Swaps in a minibinder against a Xanthomonadaceae N-acetyltransferase domain-containing protein

Target sequence: MKMQLVTRATAIRGAVDLALRPEQPADIAWLQALYASTRSDELAPVPWPEASKRAFLQQQFALQRAHYQQHFEGGDFLIVQAKDLRIGRLYLHRAATQHTLVDISLLPDWRGQGIGSQLLAYAQAMAREAGCGLSLHVLHSNPAAQRLYVRHGFVTGMSNQTHLQMHWHFPEHRS

Starting binder sequence: MKKKELIKAVKVVLRFVFQMYTAYGEEYSENSKEFIYAAVFLKKMGMPKKEIIKLMKKVIKELKK

Predicted starting complex, target first:
């Protein structure tokens, strides 16, 4: 058919050399820890024991995972590696008319080094190769991510109470 | 535990749940499990069921603004 399954790591060269590979069942516990690293500070004001906070984040991760699998079936659910270390994830849903950047996240120690820009550029290149645009949703409460997307040529679209939709399309006239 | 602190905690928990509802314009049926989890925690902290429901509805209304 029209799509080749990605079964091996894809290299991304740049300021940090990265490898992208499909996630596997063995990665789920690590992915839960990655999710927790992105959300646990939000629970600081909640007067729960740490075990209860971990259980809540595990439940939220499981619900997010089920949602992604249900609504982005056939997507590229990729682990981001640097020097064989798992450092983040990149979820990209490639549809013929429009690609969606479903999720991009990094462990704290790997943020602020241009890796997010490398991953975003990869997603944009995939959309350009397919001849379509790239869309995403970003929390209103995440201005750093919003600024990153604006720097990469995304423009704002529809907004709801919690999220801003943003869109990008490759330039059609390069010269 | 003071009521002000419980309200703050409920806002955090419901923000997580509401964000899942609105992330991609989808109704999220498993969100009822998330509301139940938050309600069970508040009940363990001594809040009556009627007060829990009233508080959760108030917070959701505020988050929709």
């Amino acid at each position: 058919m029209k799509m080749q399954l990605v079964t091996r790591a894809t290299a991304i060269r740049g300021a940090v050399d990265l490898a992208l590979r499909p996630e596997q069942p063995a990665d789920i516990a690590w992915l839960q820890a990655l999710y927790a690293s992105t959300r646990s500070d939000e629970l600081a004001p909640v007067p729960w024991p740490e075990a209860s906070k971990r259980a809540f984040l595990q439940q939220q991760f499981a619900l997010q995972r089920a949602h992604y699998q249900q609504h982005f079936e056939g997507g590229d659910f990729l682990i981001v590696q640097a020097k064989d270390l798992r450092i983040g994830r990149l979820y990209l849903h490639r549809a013929a008319t429009q690609h969606t950047l479903v999720d991009i996240s990094l462990l704290p120690d790997w943020r602020g080094q241009g890796i997010g820009s490398q991953l975003l550029a990869y997603a944009q290149a995939m959309a350009r190769e397919a001849g379509c645009g790239l869309s995403l949703h970003v929390l209103h409460s995440n201005p750093a991510a919003q600024r990153l997307y604006v720097r990469h040529g995304f423009v704002t679209g529809m907004s709801n109470q919690t999220h801003l939709q943003m869109h990008w399309h490759f330039p059609e006239h390069r010269s | 535990m003071k009521k002000k602190e419980l309200i703050k905690a409920v806002k955090v928990v419901l923000r997580f749940v509401f964000q899942m509802y609105t992330a991609y314009g989808e109704e999220y049926s498993e969100n009822s499990k998330e509301f139940i989890y938050a309600a069970v925690f508040l009940k363990k902290m001594g809040m009556p069921k009627k007060e829990i429901i009233k508080l959760m509805k108030k917070v959701i209304k505020e988050l929709k603004k």

All structures and outcomes described here are computed predictions, with no laboratory measurement behind them.

Trial 1 makes the swaps A9K and E30I in the starting binder, which serves as the template (the best design so far), and the result ranks lower. In the template, A9 in the first helix rests against target V46, while loop residue E30 has no lasting contact. The variant cannot be placed on the target with confidence. A long, charged lysine may fit poorly beside the nonpolar valine, but the two swaps are not separated.

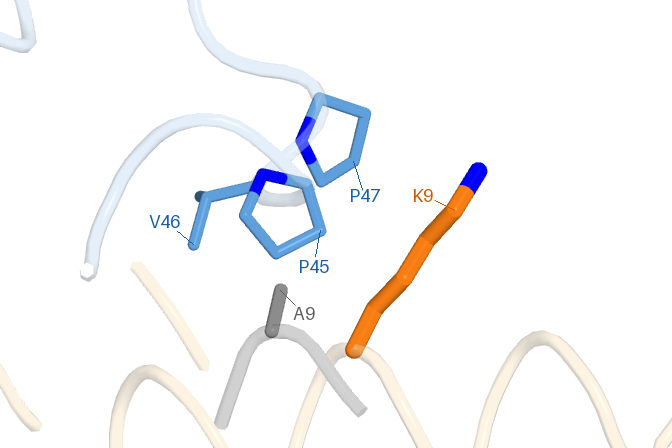
A9K is shown near target P45, V46 and P47, with the old side chain in gray, the new one in orange and the target's residues in blue. Here and below, any dashes link polar atoms that lie close in one sampled model; the text goes by what most predictions agree on, which may be fewer bonds.

Trial 2 pairs E34D with L63Y in the binder and ranks about level with the template, so neither is kept. In the second helix, E34 lies against target L63, whereas the shorter aspartate only grazes target L63 and H67. In the third helix, the binder's own L63 hardly reaches target Q161, while tyrosine there makes a backbone hydrogen bond to Q161 and leans on T162. These changes bring no net advantage.

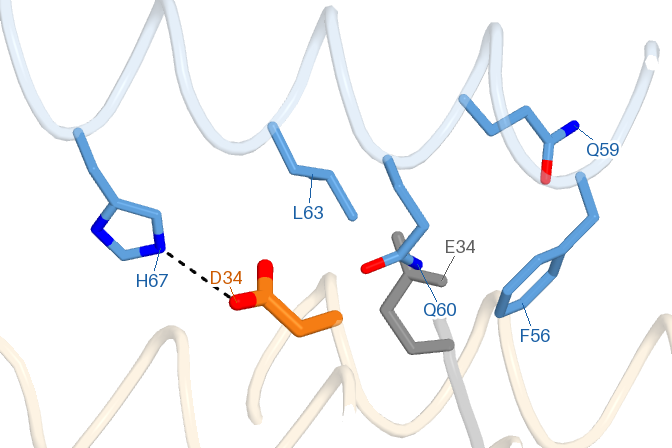
E34D is shown with target F56, Q59, Q60, L63 and H67.

In trial 3, E30W leaves the ranking essentially unchanged and is set aside. Neither glutamate nor tryptophan holds a contact with the target from this loop position. Its tolerance of a bulky hydrophobic residue suggests that A9K was the more harmful swap in trial 1, although isoleucine itself is not tested alone.

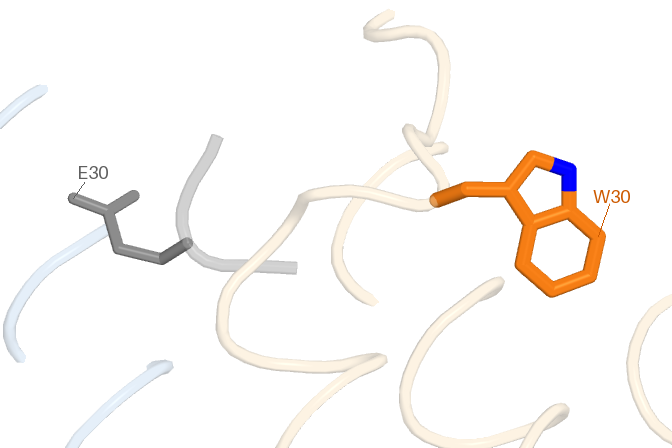
E30W is shown with the old binder superimposed on the new pose, and no target residue is near enough to be drawn.

Trial 4 combines T22E and Y28F, and the design ranks lower. Binder T22, in the first helix, has a backbone hydrogen bond with target N160 and another hydrogen bond with T162, while Y28 sits in the loop without a regular partner. The variant has no reliable pose. A glutamate side chain cannot normally donate a hydrogen bond as threonine can, which might matter beside this polar target loop, though Y28F could also contribute.

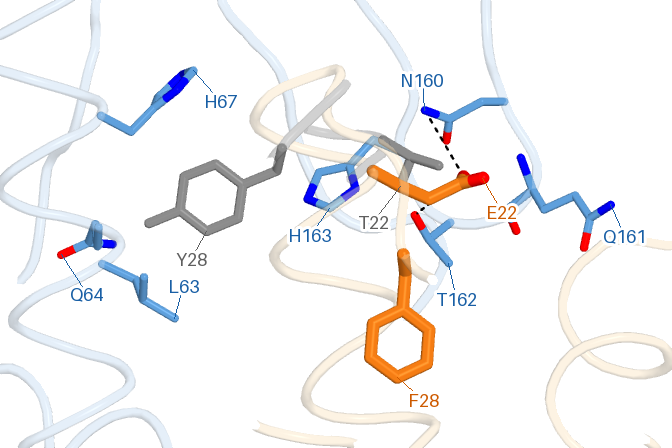
T22E and Y28F are shown with target L63, Q64, H67, N160, Q161, T162 and H163.

Trial 5 tests E34D alone and ranks about the same as the template, which stays in place. Here aspartate lies against target L63 just as glutamate does. On this template, shortening the side chain while keeping its charge appears to cost little.

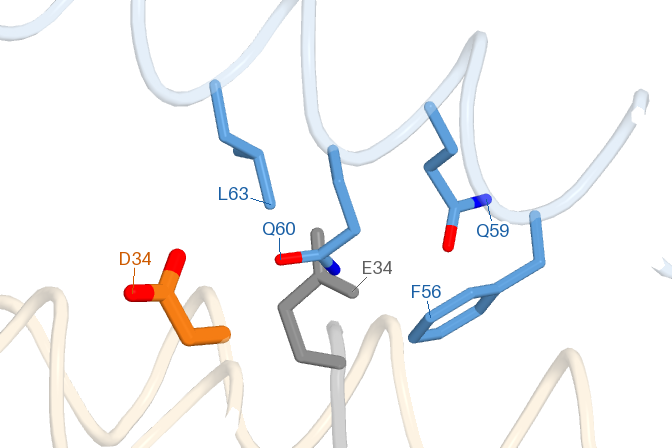
E34D is shown beside target F56, Q59, Q60 and L63.

With F16E, trial 6 ranks far lower. Binder F16 projects from the first helix into a site formed by target R39, E42, L43, F56, L57 and Q60, and with glutamate in its place no convincing complex is predicted. The likely reason is that a charged group replaces a ring nestled among leucines and a phenylalanine. Target R39 could offer an opposite charge, but that seems not to compensate.

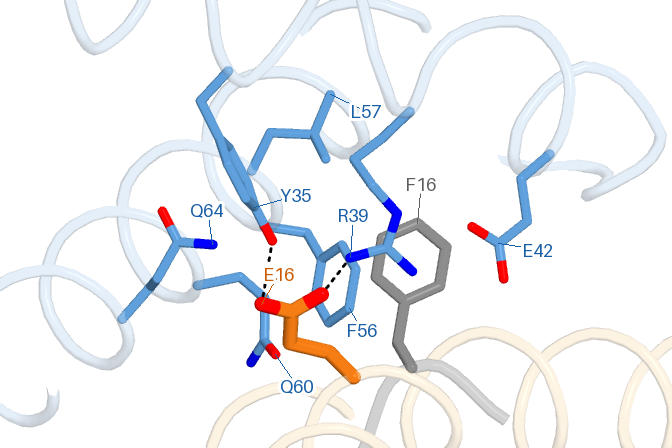
F16E is shown with target Y35, R39, E42, F56, L57, Q60 and Q64.

Trial 7 introduces A23F, which ranks higher and enters the template. Alanine at this point in the binder's first helix touches only target H163, whereas phenylalanine reaches Y68, F72 and H137 as well. The ring appears to fill an aromatic pocket that a methyl group leaves largely empty. Elsewhere, binder E34 now lies against target H67 and hydrogen-bonds to it, while binder M20 loses contact with target Q64.

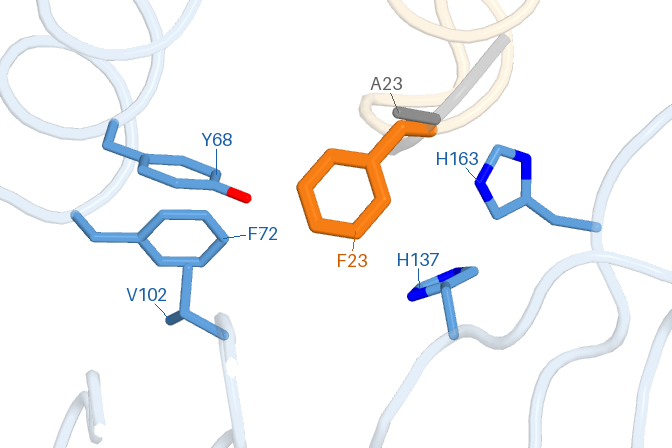
A23F is shown with target Y68, F72, V102, H137 and H163.

Trial 8 makes T22Q and Y24F together and ranks higher, so both are carried forward. Binder Q22 keeps the backbone hydrogen bond to target N160 and trades threonine's bond to T162 for new ones to N160 and Q161, including the Q161 backbone. It also rests against N160 and T162. F24 touches target H67, Y68 and H71, just as tyrosine does. The new contacts point to glutamine, whose amide can both donate and accept hydrogen bonds, unlike the glutamate of trial 4, but neither swap is isolated.

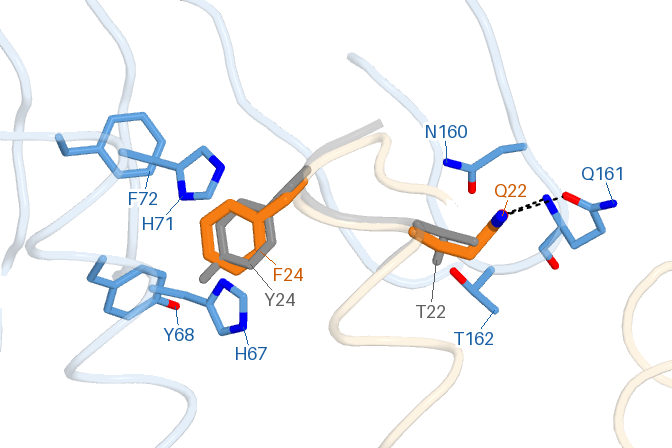
T22Q and Y24F are shown with target H67, Y68, H71, F72, N160, Q161 and T162.

The swap in trial 9, M45Q, makes no appreciable difference to the ranking and is not retained. Binder M45, in the second helix, lies against target W48 and S52. Glutamine keeps the W48 contact and hydrogen-bonds to S52, so a polar interaction seems to substitute evenly for a nonpolar one.

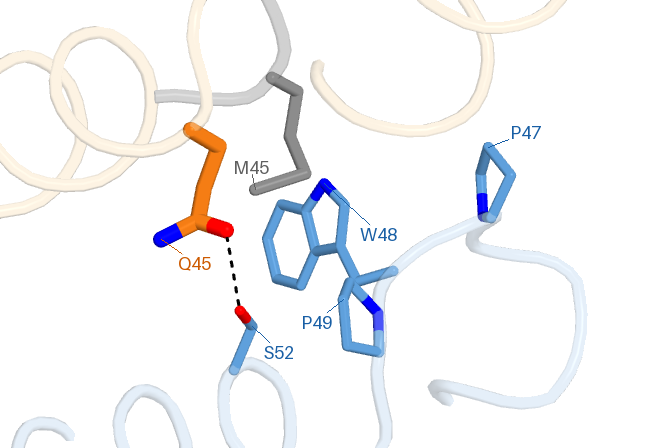
M45Q is shown with target P47, W48, P49 and S52.

Trial 10 reverses a charge with E26R and ranks on a par with the template, which keeps E26. This binder loop residue hydrogen-bonds to target H71 as glutamate, while arginine bonds to H67 and lies against it. Binder V12 also gains contact with target L43, and binder E34 loses contact with target L63. Histidine can donate or accept hydrogen bonds, which may explain why either charge finds a partner.

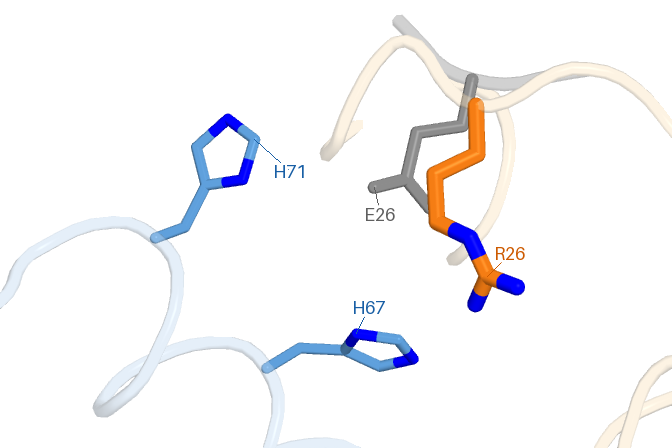
E26R is shown with target H67 and H71.

Trial 11 applies V13Q and F24Y, and the design ranks far lower. In the template, binder V13 sits against target W48 and F56, and binder F24 against H67, Y68 and H71. The variant's position on the target is uncertain. Because earlier templates form a complex with tyrosine at 24, V13Q is the more likely cause: it puts a longer, polar side chain where a compact, nonpolar one meets aromatic rings.

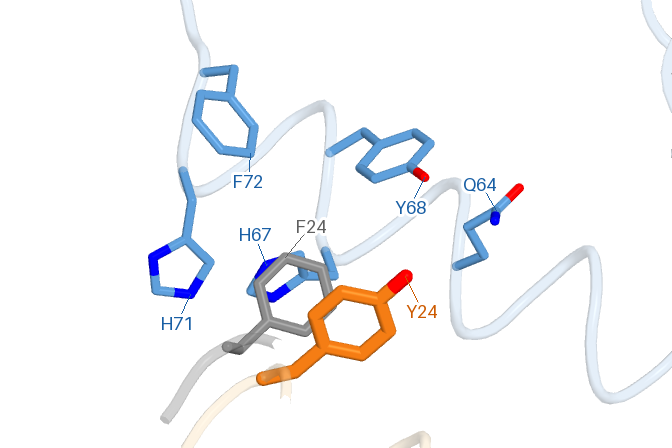
F24Y is shown with target Q64, H67, Y68, H71 and F72.

In trial 12, A9T ranks higher and gives a new template. Binder A9 by now only brushes target V46 and P47, whereas threonine settles against W48, although binder Y37 loses contact with target Q59. A small branched side chain seems to add just enough bulk to reach the tryptophan, without the length and charge of the lysine in trial 1.

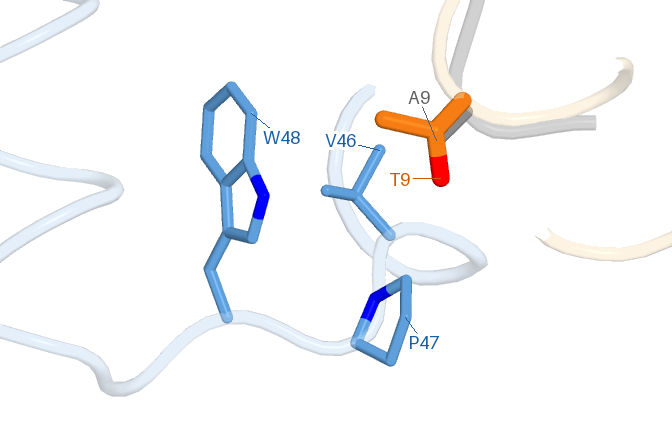
A9T is shown with target V46, P47 and W48.

Trial 13 joins F16Y with V17I and ranks lower. Binder Y16 keeps all the neighbors of the phenylalanine and adds a hydrogen bond to the backbone of target R39. Binder residue 17 only skims target Q60 as either valine or isoleucine, and binder Y37 regains target Q59. The contacts do not explain the drop. A hydroxyl may be costly to bury in the site that also disfavors glutamate, but V17I cannot be ruled out.

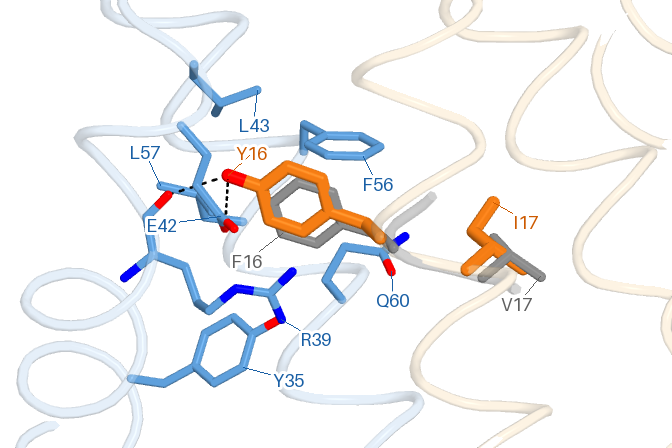
F16Y and V17I are shown with target Y35, R39, E42, L43, F56, L57 and Q60.

F41S, in trial 14, ranks lower than the template. From the binder's second helix, F41 covers target W48, A55 and F56, while serine still touches W48 and F56 but loses A55. Binder K8 also parts from target P45, binder L42 from target W48, and binder L63 loses its backbone hydrogen bond to target Q161. A small polar residue probably covers this hydrophobic patch poorly, and the scattered losses suggest that the ring helps seat the whole binder.

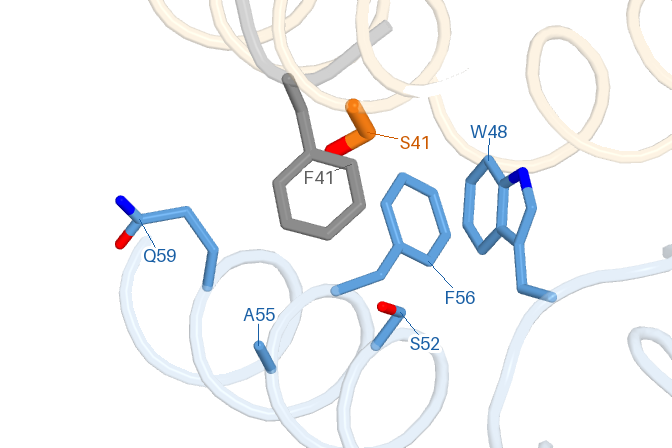
F41S is shown with target W48, S52, A55, F56 and Q59.

Trial 15 makes the swap E34V and ranks far lower. Binder E34 lies against target L63 and hydrogen-bonds to H67, whereas valine scarcely meets L63 and cannot form that bond. Binder M20 loses target L63 and H67, and binder K8 loses target P45, though binder E5 gains target P47. Since aspartate was tolerated on the starting template, before the H67 bond appeared, the inference is that an acidic or polar side chain matters here more than exact length. Valine's poor fit to helices may add to the cost.

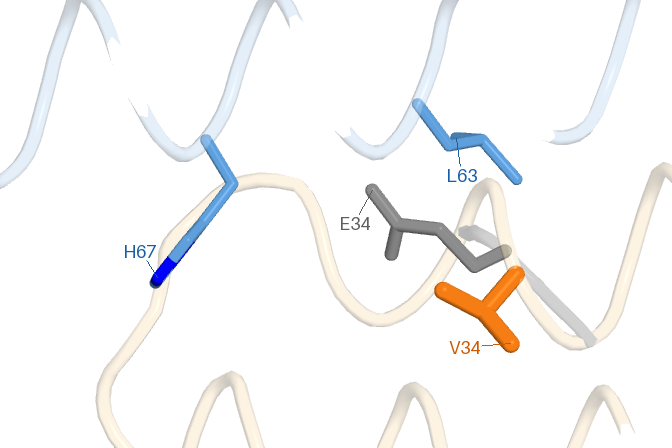
E34V is shown with target L63 and H67.

Trial 16 carries K8E, ranks higher and becomes the template. Both lysine and glutamate lie against target P45 from the binder's first helix, and the only other change is that binder L42 leaves target W48. The contacts therefore do not account for the gain. Reducing the positive charge of this lysine-rich helix is one possible reason.

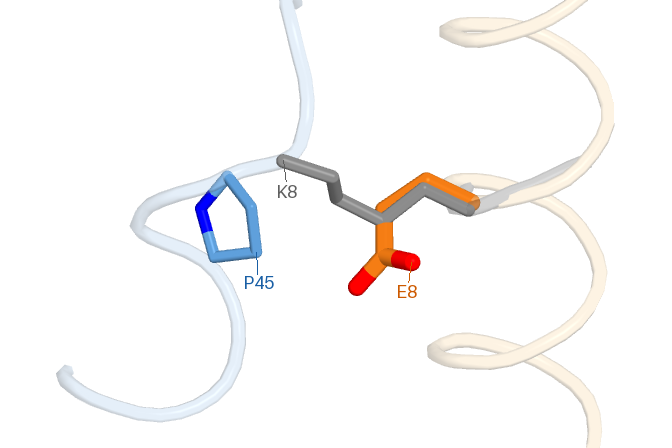
K8E is shown beside target P45.

In trial 17, K11R and Y37L together rank higher, and both are kept. Binder residue 11, in the first helix, has no persistent target contact as lysine or arginine. In the second helix, L37 meets target L63 as tyrosine did. Binder V12 gains contact with target L43, while binder L63 loses its backbone hydrogen bond to target Q161. Leucine against leucine is a plausible match, but the contacts give no clear explanation and neither swap can be credited alone.

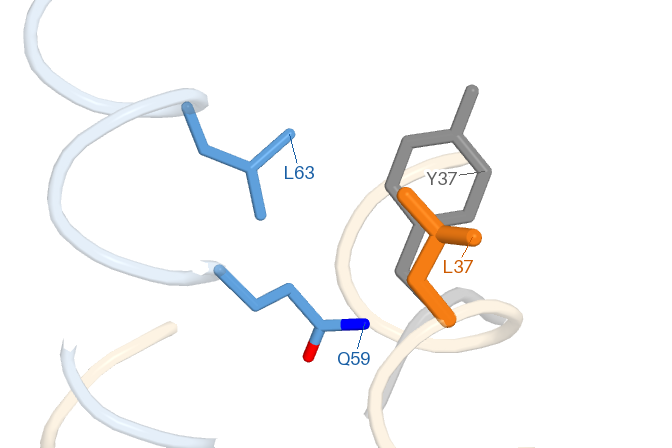
Y37L is shown with target Q59 and L63.

The best design overall is the product of trial 17. It carries K8E, A9T, K11R, T22Q, A23F, Y24F and Y37L, ranks far higher than the starting binder, and has a confidently predicted interface.

Final binder sequence: MKKKELIETVRVVLRFVFQMYQFFGEEYSENSKEFILAAVFLKKMGMPKKEIIKLMKKVIKELKK

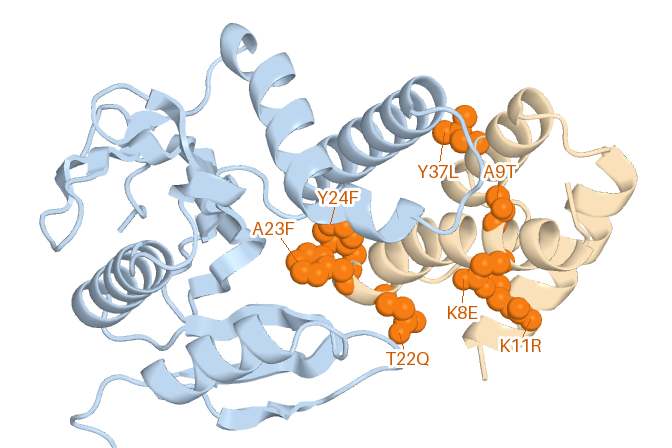
The whole final complex is shown with the target in pale blue, the binder in pale orange and the side chains that differ from the start as orange spheres.

The predictions favor a binder whose first helix carries most of the interface, supported by the second. Its main nonpolar anchors are phenylalanine at 16, against target L43, F56 and L57, and phenylalanine at 23, among target Y68, F72, V102, H137 and H163. Target W48 is best met by a small branched residue at binder position 9, a large hydrophobic ring at 41 and, probably, a compact nonpolar residue at 13.

The favored polar contacts come from an acidic residue at binder position 34, near target H67, and probably a neutral amide at 22, along the target loop from N160 to T162. Glutamate is preferred to lysine at 8, for unclear reasons. F24, R11 and L37 belong to the best design, but their individual value is unresolved. Binder positions 26, 30 and 45 tolerate the single swaps tried.

The predictions argue against burying an acid at binder position 16, shrinking 41 to serine, or replacing the acid at 34 with valine. With less certainty, because they were tried only in pairs, they also disfavor lysine at 9, glutamine at 13, tyrosine at 16 and glutamate at 22.